Biochemist: The target is general odorant-binding protein 99a from Sciaroidea: MKYFIFTVLLAAMVYTDHDHWQIQTAENLQSYREVCVAEHGITPEQIAKYKSWNFPDDDKTHSYINCIFKKMGLFDDATGFNVDHLVLQLGQNQNKDEVKAKIEKCAEKNENNDSPAVWTYRGMKCFIGENLPLVQTSLKKSS

The starting minibinder is: QEEEEEEEEEERRREEERLAQAARILASIAYMLVGPDEDEDEEDMEEQIERMARRLMEMARRAQQ

The predicted pose of the binder on its target:
């Protein structure tokens, strides 16, 4: 008798998990950038560095990237990178399986017990490093 | 002779596709963190990201020459 009750309860629990997240809009992203810039004191000079693909290894840059990723639902301080959300947000109009493979390579677990901000920064640097060397090598020849 | 030229063209096209995918991922990250370089009327986010990716690809093409 007791084991039938446990079986029914386990089956019922499987069907209650669903995700209401959606790809973030341009308006959402603009609001998140404004909030994260203000919250972390990001200067126009720092933004200019980011526009040139220069993301310094400092506390403000770590926190800014963490703020953006969290607001977008791409990262959680306790559980880390959300691979499914990252694939949808970064892989628009692309082969999702190929994008997922690149993202999974970089969506590390926090085995080093870094702060959430440092953890996010390492993943972002990995996402860039997997793609930028191919493009940046070509860009260096163009000057 | 013709088959060699077609194989070389197919290889070049595959490489262009790999670079295009990389450029779109980079453009999406840049859009998230810093926004579009220029705000153009009637352009939505997907179009802005695609334009940013095409700029990266154009720069990449020039560097290969």
């Amino acid at each position: 008798m007791k084991y039938f009750i446990f079986t029914v309860l386990l089956a019922a629990m499987v069907y209650t998990d669903h995700d209401h997240w959606q790809i973030q809009t341009a308006e959402n992203l603009q609001s998140y950038r404004e909030v994260c810039v203000a919250e972390h004191g990001i200067t126009p000079e720092q933004i200019a560095k980011y526009k040139s693909w220069n993301f310094p290894d400092d506390d403000k840059t770590h926190s800014y990237i963490n703020c953006i990723f969290k607001k977008m639902g791409l990262f959680d301080d306790a559980t880390g990178f959300n691979v499914d959300h990252l694939v949808l947000q970064l892989g628009q109009n692309q082969n999702k399986d190929e994008v997922k493979a690149k993202i999974e390579k970089c969506a590390e677990k926090n085995e080093n017990n870094d702060s959430p901000a440092v953890w996010t920064y390492r993943g972002m640097k990995c996402f860039i490093g997997e793609n930028l060397p191919l493009v940046q090598t070509s860009l260096k020849k163009s000057s | 002779q013709e088959e060699e030229e077609e194989e070389e063209e197919e290889e070049r096209r595959r490489e262009e596709e790999r670079l295009a995918q990389a450029a779109r991922i980079l453009a999406s990250i840049a859009y998230m963190l810093v926004g579009p370089d220029e705000d153009e009327d009637e352009e939505d986010m997907e179009e802005q990201i695609e334009r940013m990716a095409r700029r990266l690809m154009e720069m990449a093409r020039r560097a290969q020459q």

Structural biologist: All structures and effects on binding here are computed, reflecting a model's assessment of the interface rather than any measurement.

Biochemist: The first step changes the binder's first helix: R to A at position 24, S to T at 28 and M to Q at 32. What happens?

Structural biologist: R24 touches target Q94, S28 meets target L90, and M32 lies against target F69, M72 and L74. The variant underperforms badly in silico. Of methionine's partners, Q32 keeps only M72, and A24 nearly loses Q94. A polar amide probably suits that hydrophobic patch poorly, though no change is isolated.

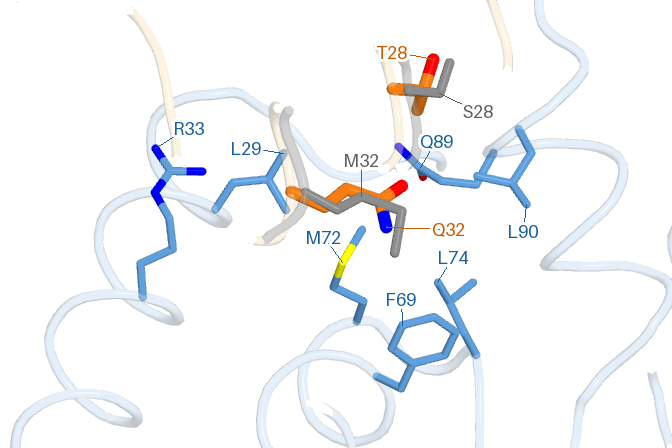
Binder M to Q at 32 and S to T at 28 near target F69, M72, L74 and L90, with old side chains gray, new ones orange and target residues blue. Here and below, any dashes link polar atoms that lie close in one sampled model; the description keeps to bonds found in a majority of the models.

Biochemist: What about V to I at position 34 and L to V at 56?

Structural biologist: V34 touches target Y50 and K51, while L56, on the second helix, has no consistent partner. Predicted binding is essentially unchanged, so the start remains the baseline. I34 adds target F55 and V56 reaches target W53 and L132, without evident benefit.

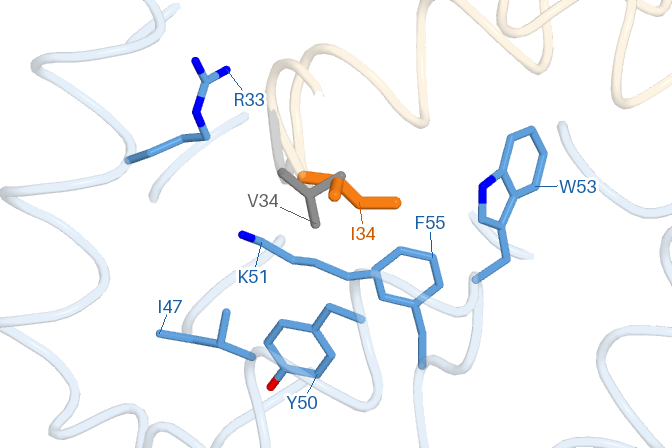
Binder V to I at 34 beside target Y50, K51 and F55.

Biochemist: And A to M at position 22 with L to I at 26?

Structural biologist: Both first-helix residues touch target N131, and L26 also meets target W53, I128 and L132. The pair ties with the baseline in silico and is set aside. M22 keeps N131, while I26 retains only W53 and I128, perhaps the hydrophobic contacts that matter most there.

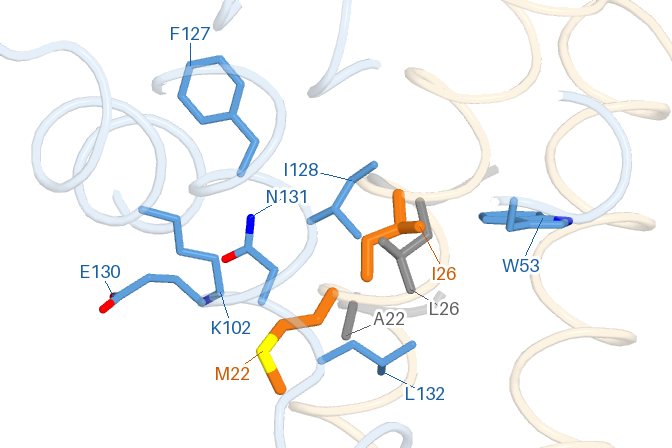
Binder L to I at 26 and A to M at 22 near target W53, I128 and N131.

Biochemist: How do R to P at position 24 and V to S at 34 fare?

Structural biologist: R24 rests against target Q94, and V34 against target Y50 and K51. This step is predicted to impair binding severely, and the binder cannot be placed reliably. Proline lacks the backbone hydrogen a helix needs, a plausible cause, although serine may contribute.

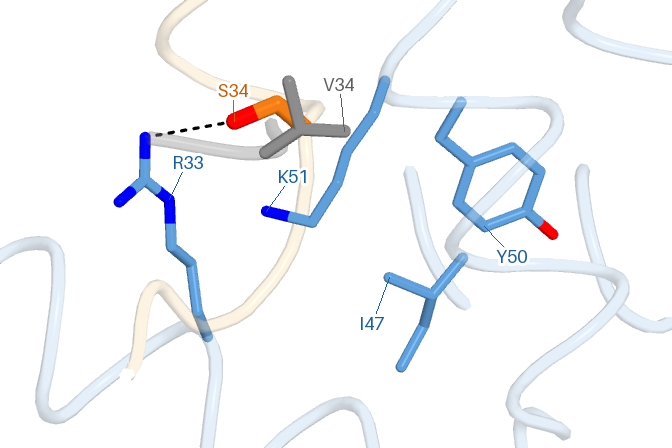
Binder V to S at 34 with target Y50 and K51.

Biochemist: What of R to M at position 24 and A to Q at 63?

Structural biologist: R24 contacts target Q94, and A63, late in the second helix, contacts target L139. The computed effect is neutral, and the baseline stays. M24 still meets Q94, suggesting that charge is dispensable there, while Q63 has no lasting contact.

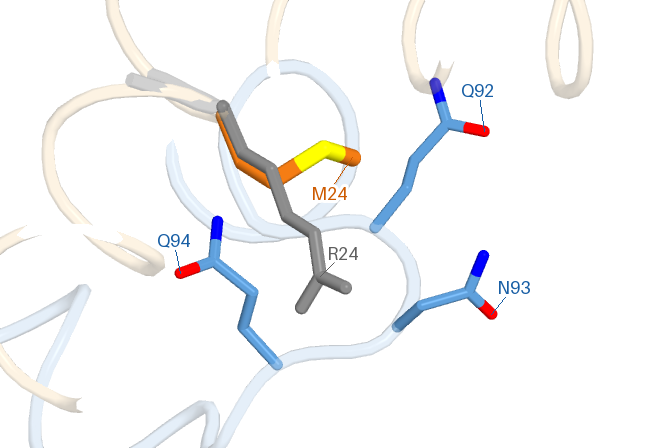
Binder R to M at 24 near target Q92, N93 and Q94.

Biochemist: Next are I to A at position 29, Y to L at 31 and L to F at 56.

Structural biologist: Binder I29 touches target F127 and I128; binder Y31 touches target L29 and makes a backbone hydrogen bond to target R33; binder L56 is unengaged. The combination underperforms in silico. A29 merely grazes target L90, L31 keeps just the backbone bond, and F56 reaches target W53. Lost hydrophobic packing along the first helix probably outweighs that addition.

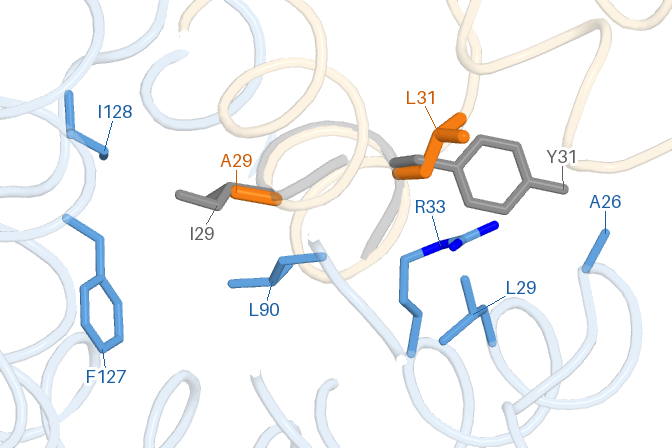
Binder Y to L at 31 and I to A at 29 near target L29, R33, F127 and I128.

Biochemist: What follows from L to W at position 26 and L to F at 33?

Structural biologist: L26 meets target W53, I128, N131 and L132. L33, further along the helix, sits among target F55, I68 and M124, its backbone bonded to target Y64. These changes are predicted to impair binding. W26 trades N131 and L132 for target V135, while F33 adds packing with target Y64, I65 and F69. The rings may crowd the site despite touching more of it.

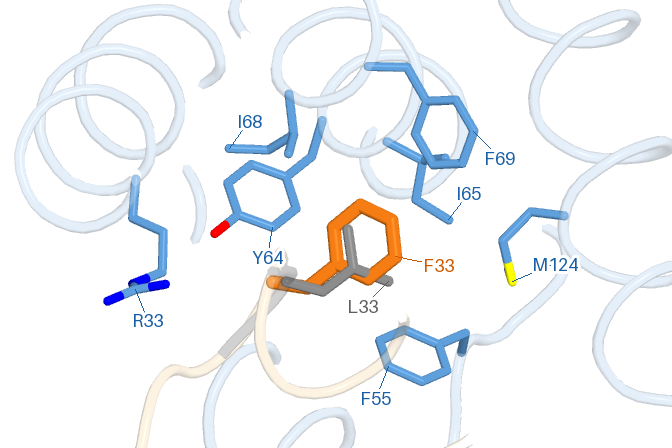
Binder L to F at 33 among target F55, Y64, I68 and F69.

Biochemist: And M to Q at position 32 with G to N at 35?

Structural biologist: M32 occupies the target's F69, M72 and L74 patch, and G35, in the binder's loop, brushes target R33. In silico this underperforms by a wide margin, leaving no trustworthy bound arrangement. Both variants carrying Q32 fall sharply, which suggests this position needs a nonpolar side chain.

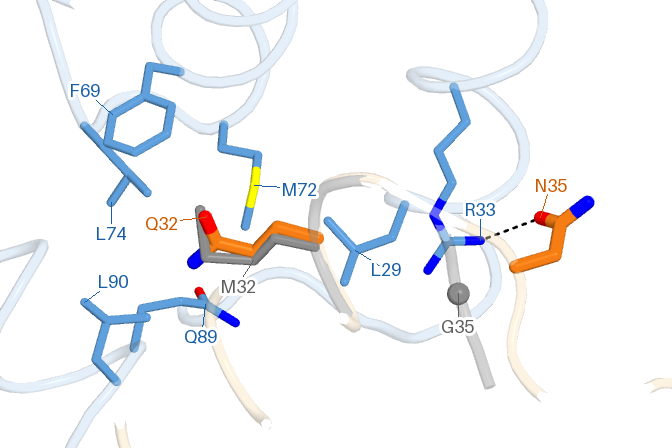
Binder M to Q at 32 and G to N at 35 with target R33, F69, M72 and L74.

Biochemist: How about Q to R at position 21 and I to L at 29?

Structural biologist: Q21, on the first helix, touches target Q94 and hydrogen-bonds to target E98; I29 meets target F127 and I128. Predicted binding holds level, and neither change is kept. R21 forms a salt bridge with E98, and binder L29 exchanges I128 for target L90, apparently swapping comparable interactions.

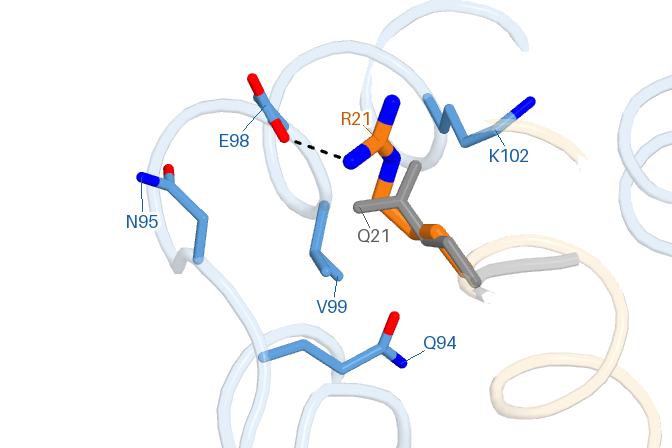
Binder Q to R at 21 near target Q94, E98 and K102.

Biochemist: What do S to Y at position 28 and A to Q at 60 do?

Structural biologist: S28 contacts target L90, and A60, on the second helix, skims target L139. The variant matches the baseline in silico without replacing it. Y28 hydrogen-bonds to target Q89 and Q92, and Q60 meets target L134. The new bonds may only repay the cost of displacing water.

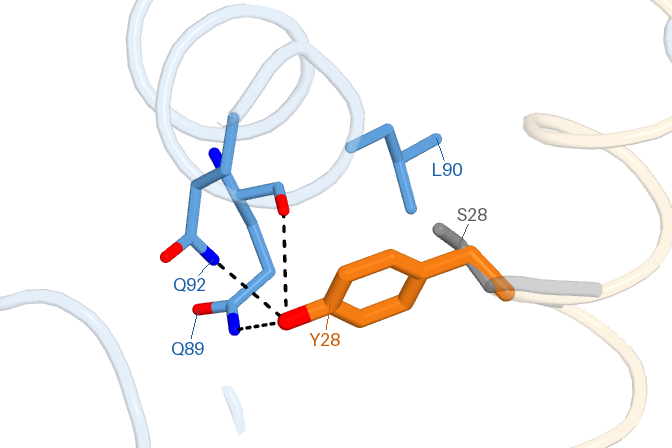
Binder S to Y at 28 beside target Q89, L90 and Q92.

Biochemist: And L to A at position 19 with V to A at 34?

Structural biologist: L19, on the first helix, has no regular partner, while V34 touches target Y50 and K51. This pair outperforms in silico and becomes the baseline. A34 keeps both contacts, A19 lightly touches target L134, V135 and S138, and binder L26 gains a backbone hydrogen bond to target W53. Smaller side chains may let the helix settle closer, though either change could be responsible.

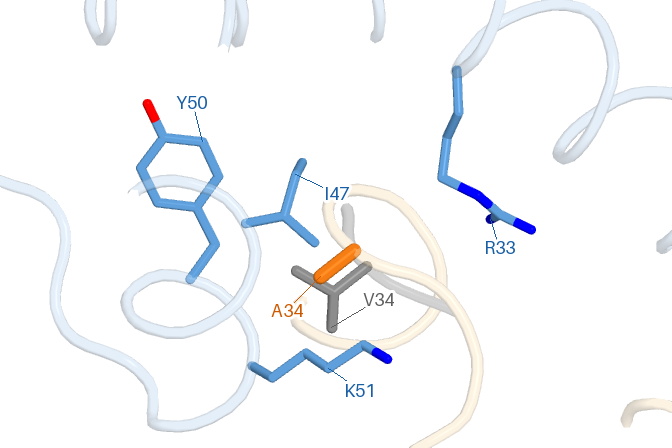
Binder V to A at 34 beside target Y50 and K51.

Biochemist: What about M to W at position 32, G to Q at 35 and P to D at 36?

Structural biologist: M32 contacts target F69, M72 and L74. In the loop, G35 grazes target R33 and K51, and the P36 backbone bonds to K51. The step is predicted to impair binding. W32 spreads onto target L29, L86, Q89 and L90, and Q35 meets R33, but D36 loses the backbone bond. Crowding by tryptophan or an altered loop shape could explain it.

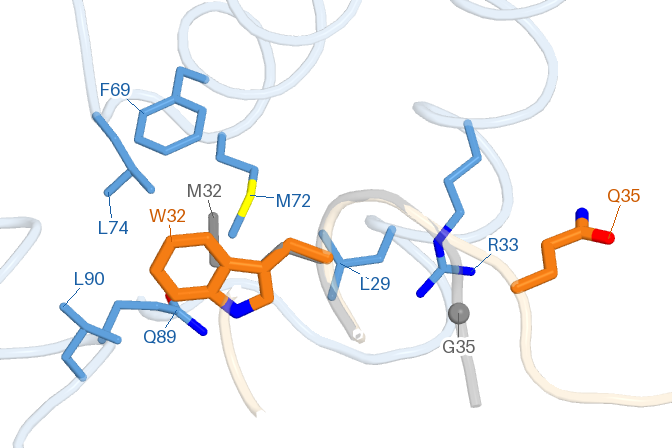
Binder M to W at 32 and G to Q at 35 near target R33, F69, M72 and L74.

Biochemist: Then come E to H at position 15, R to E at 18 and I to L at 29.

Structural biologist: Along the first helix, E15 forms a salt bridge with target K141, R18 brushes target K102, and I29 meets target M124, F127 and I128. Together the changes are predicted to improve binding, and all carry forward. H15 gives up its bridge, E18 forms one with K102, and binder L29 again trades I128 for target L90. Placing an acid beside that lysine is a likely contributor, since the leucine appeared earlier in a neutral step, but nothing isolates it.

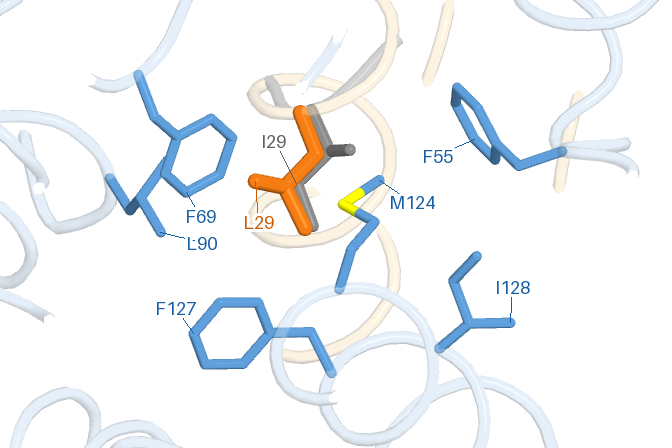
Binder I to L at 29 among target L90, M124, F127 and I128.

Biochemist: How do R to M at position 24 and E to R at 46 compare?

Structural biologist: R24 touches target Q94, and E46, on the second helix, hydrogen-bonds to target N93. There is little difference in silico, so the baseline stands. M24 only skims Q94, while R46 still bonds to N93, whose neutral amide can presumably partner either charge.

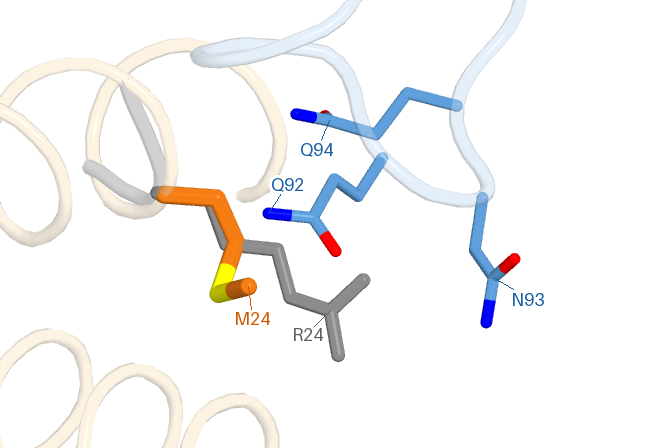
Binder R to M at 24 beside target N93 and Q94.

Biochemist: And E to L at position 16 with R to W at 61?

Structural biologist: E16, on the first helix, grazes target S138 and S142, and R61, on the second, contacts target L139. The variant outperforms in silico and is the new baseline. L16 lightly touches L139 and S142, and W61 lies against target L139 and S143. Nonpolar side chains may cover that leucine better than charged ones, though their separate shares are unknown.

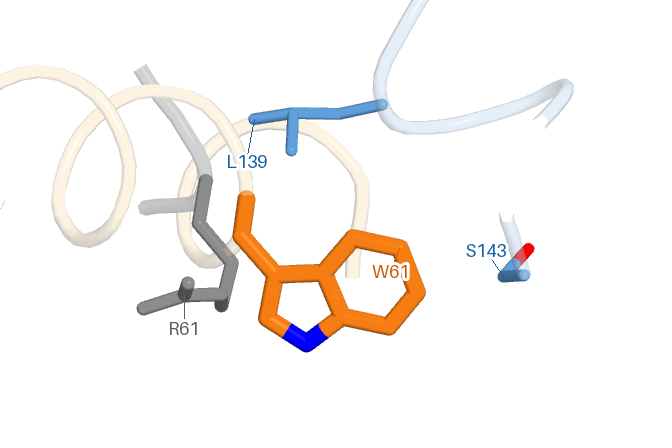
Binder R to W at 61 beside target L139 and S143.

Biochemist: What happens with Q to R at position 21 and A to Q at 30?

Structural biologist: Q21 now hydrogen-bonds to target E98 and K102, and A30, on the same helix, faces target W53. This is predicted to impair binding greatly. R21 pairs with E98 and Q30 reaches target K51 and W53, but binder E18 loses its bridge to K102. Arginine was tolerated earlier, so glutamine may be too bulky, or arginine may disturb the newer charge pairing.

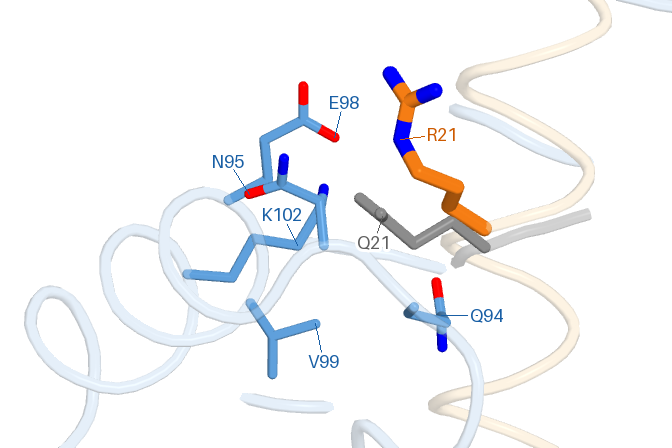
Binder Q to R at 21 near target E98, V99 and K102.

Biochemist: What of A to S at position 20, L to K at 29 and A to L at 34?

Structural biologist: A20 brushes target Q94, binder L29 contacts target L90, M124 and F127, and A34 meets target Y50 and K51. The design underperforms heavily in silico, with no dependable placement to inspect. Burying lysine's charge among hydrophobic residues is the likeliest cause, though unproven.

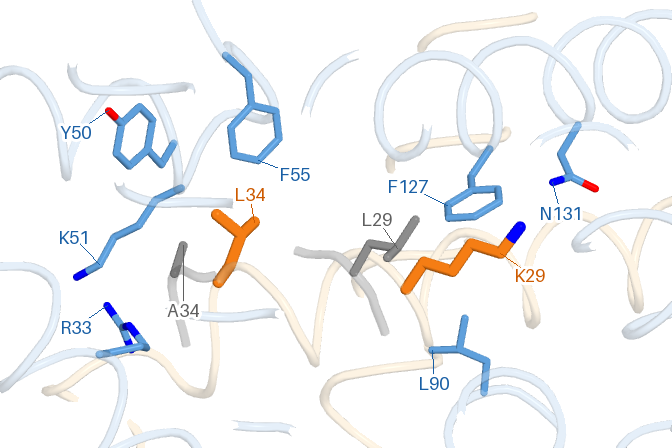
Binder A to L at 34 and L to K at 29 with target Y50, K51, L90 and F127.

Biochemist: And H to K at position 15, Q to D at 21 and L to I at 33?

Structural biologist: H15 touches target K141 and S142, Q21 bonds to target E98 and K102, and L33 nestles among target F55, Y64, I65, I68 and M124. The set is predicted to impair binding. K15 only grazes target S138, D21 puts a negative charge near E98, and I33 exchanges I68 and M124 for target Y50 and F69. Binder E18 also loses its salt bridge. Repulsion and altered packing may both contribute.

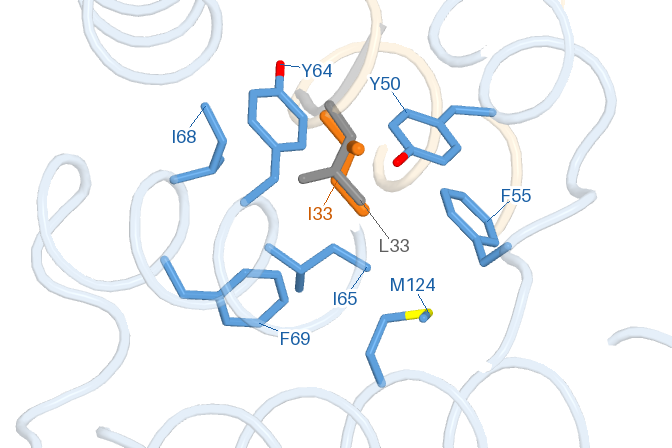
Binder L to I at 33 among target F55, Y64, I68 and M124.

Biochemist: Which design comes out best overall?

Structural biologist: The baseline carrying H15, L16, E18, A19, L29, A34 and W61, which far outperforms the start in silico and has a confidently predicted interface: QEEEEEEEEEERRRHLEEAAQAARILASLAYMLAGPDEDEDEEDMEEQIERMARRLMEMAWRAQQ

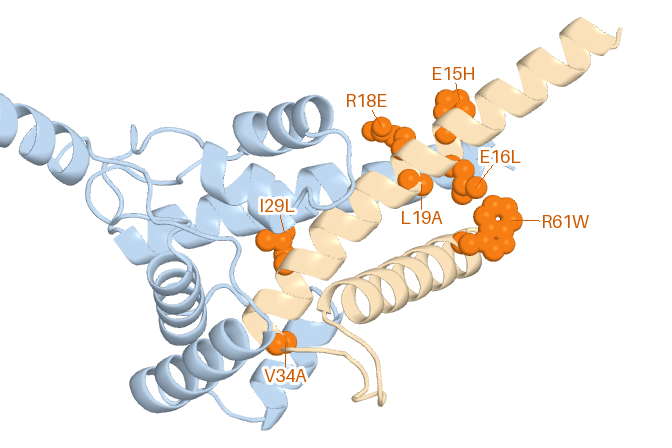
The final complex, with the target pale blue, the binder pale orange and side chains that differ from the start as orange spheres.

Biochemist: So what does this target want from a binder?

Structural biologist: The predictions favor a first helix with medium-sized hydrophobic side chains at its core: binder L26 against target W53 and I128, binder L29 against target L90, M124 and F127, binder M32 against target F69, M72 and L74, and binder L33 against target F55 and I68. Around these they favor alanine at binder positions 19, 30 and 34, an acid at 18 facing target K102, glutamine at 21 bonding to target E98 and K102, and nonpolar residues at 16 and 61 near target L139. Binder positions 24, 28 and 46 appear more tolerant.

Because changes came in groups, individual preferences remain inferences. The predictions argue against polar or charged residues in the core, alanine at 29, large rings at 26, 32 and 33, an acid at 21, proline within the first helix, and replacing the loop's glycine and proline. Additional contacts alone do not ensure better predicted binding.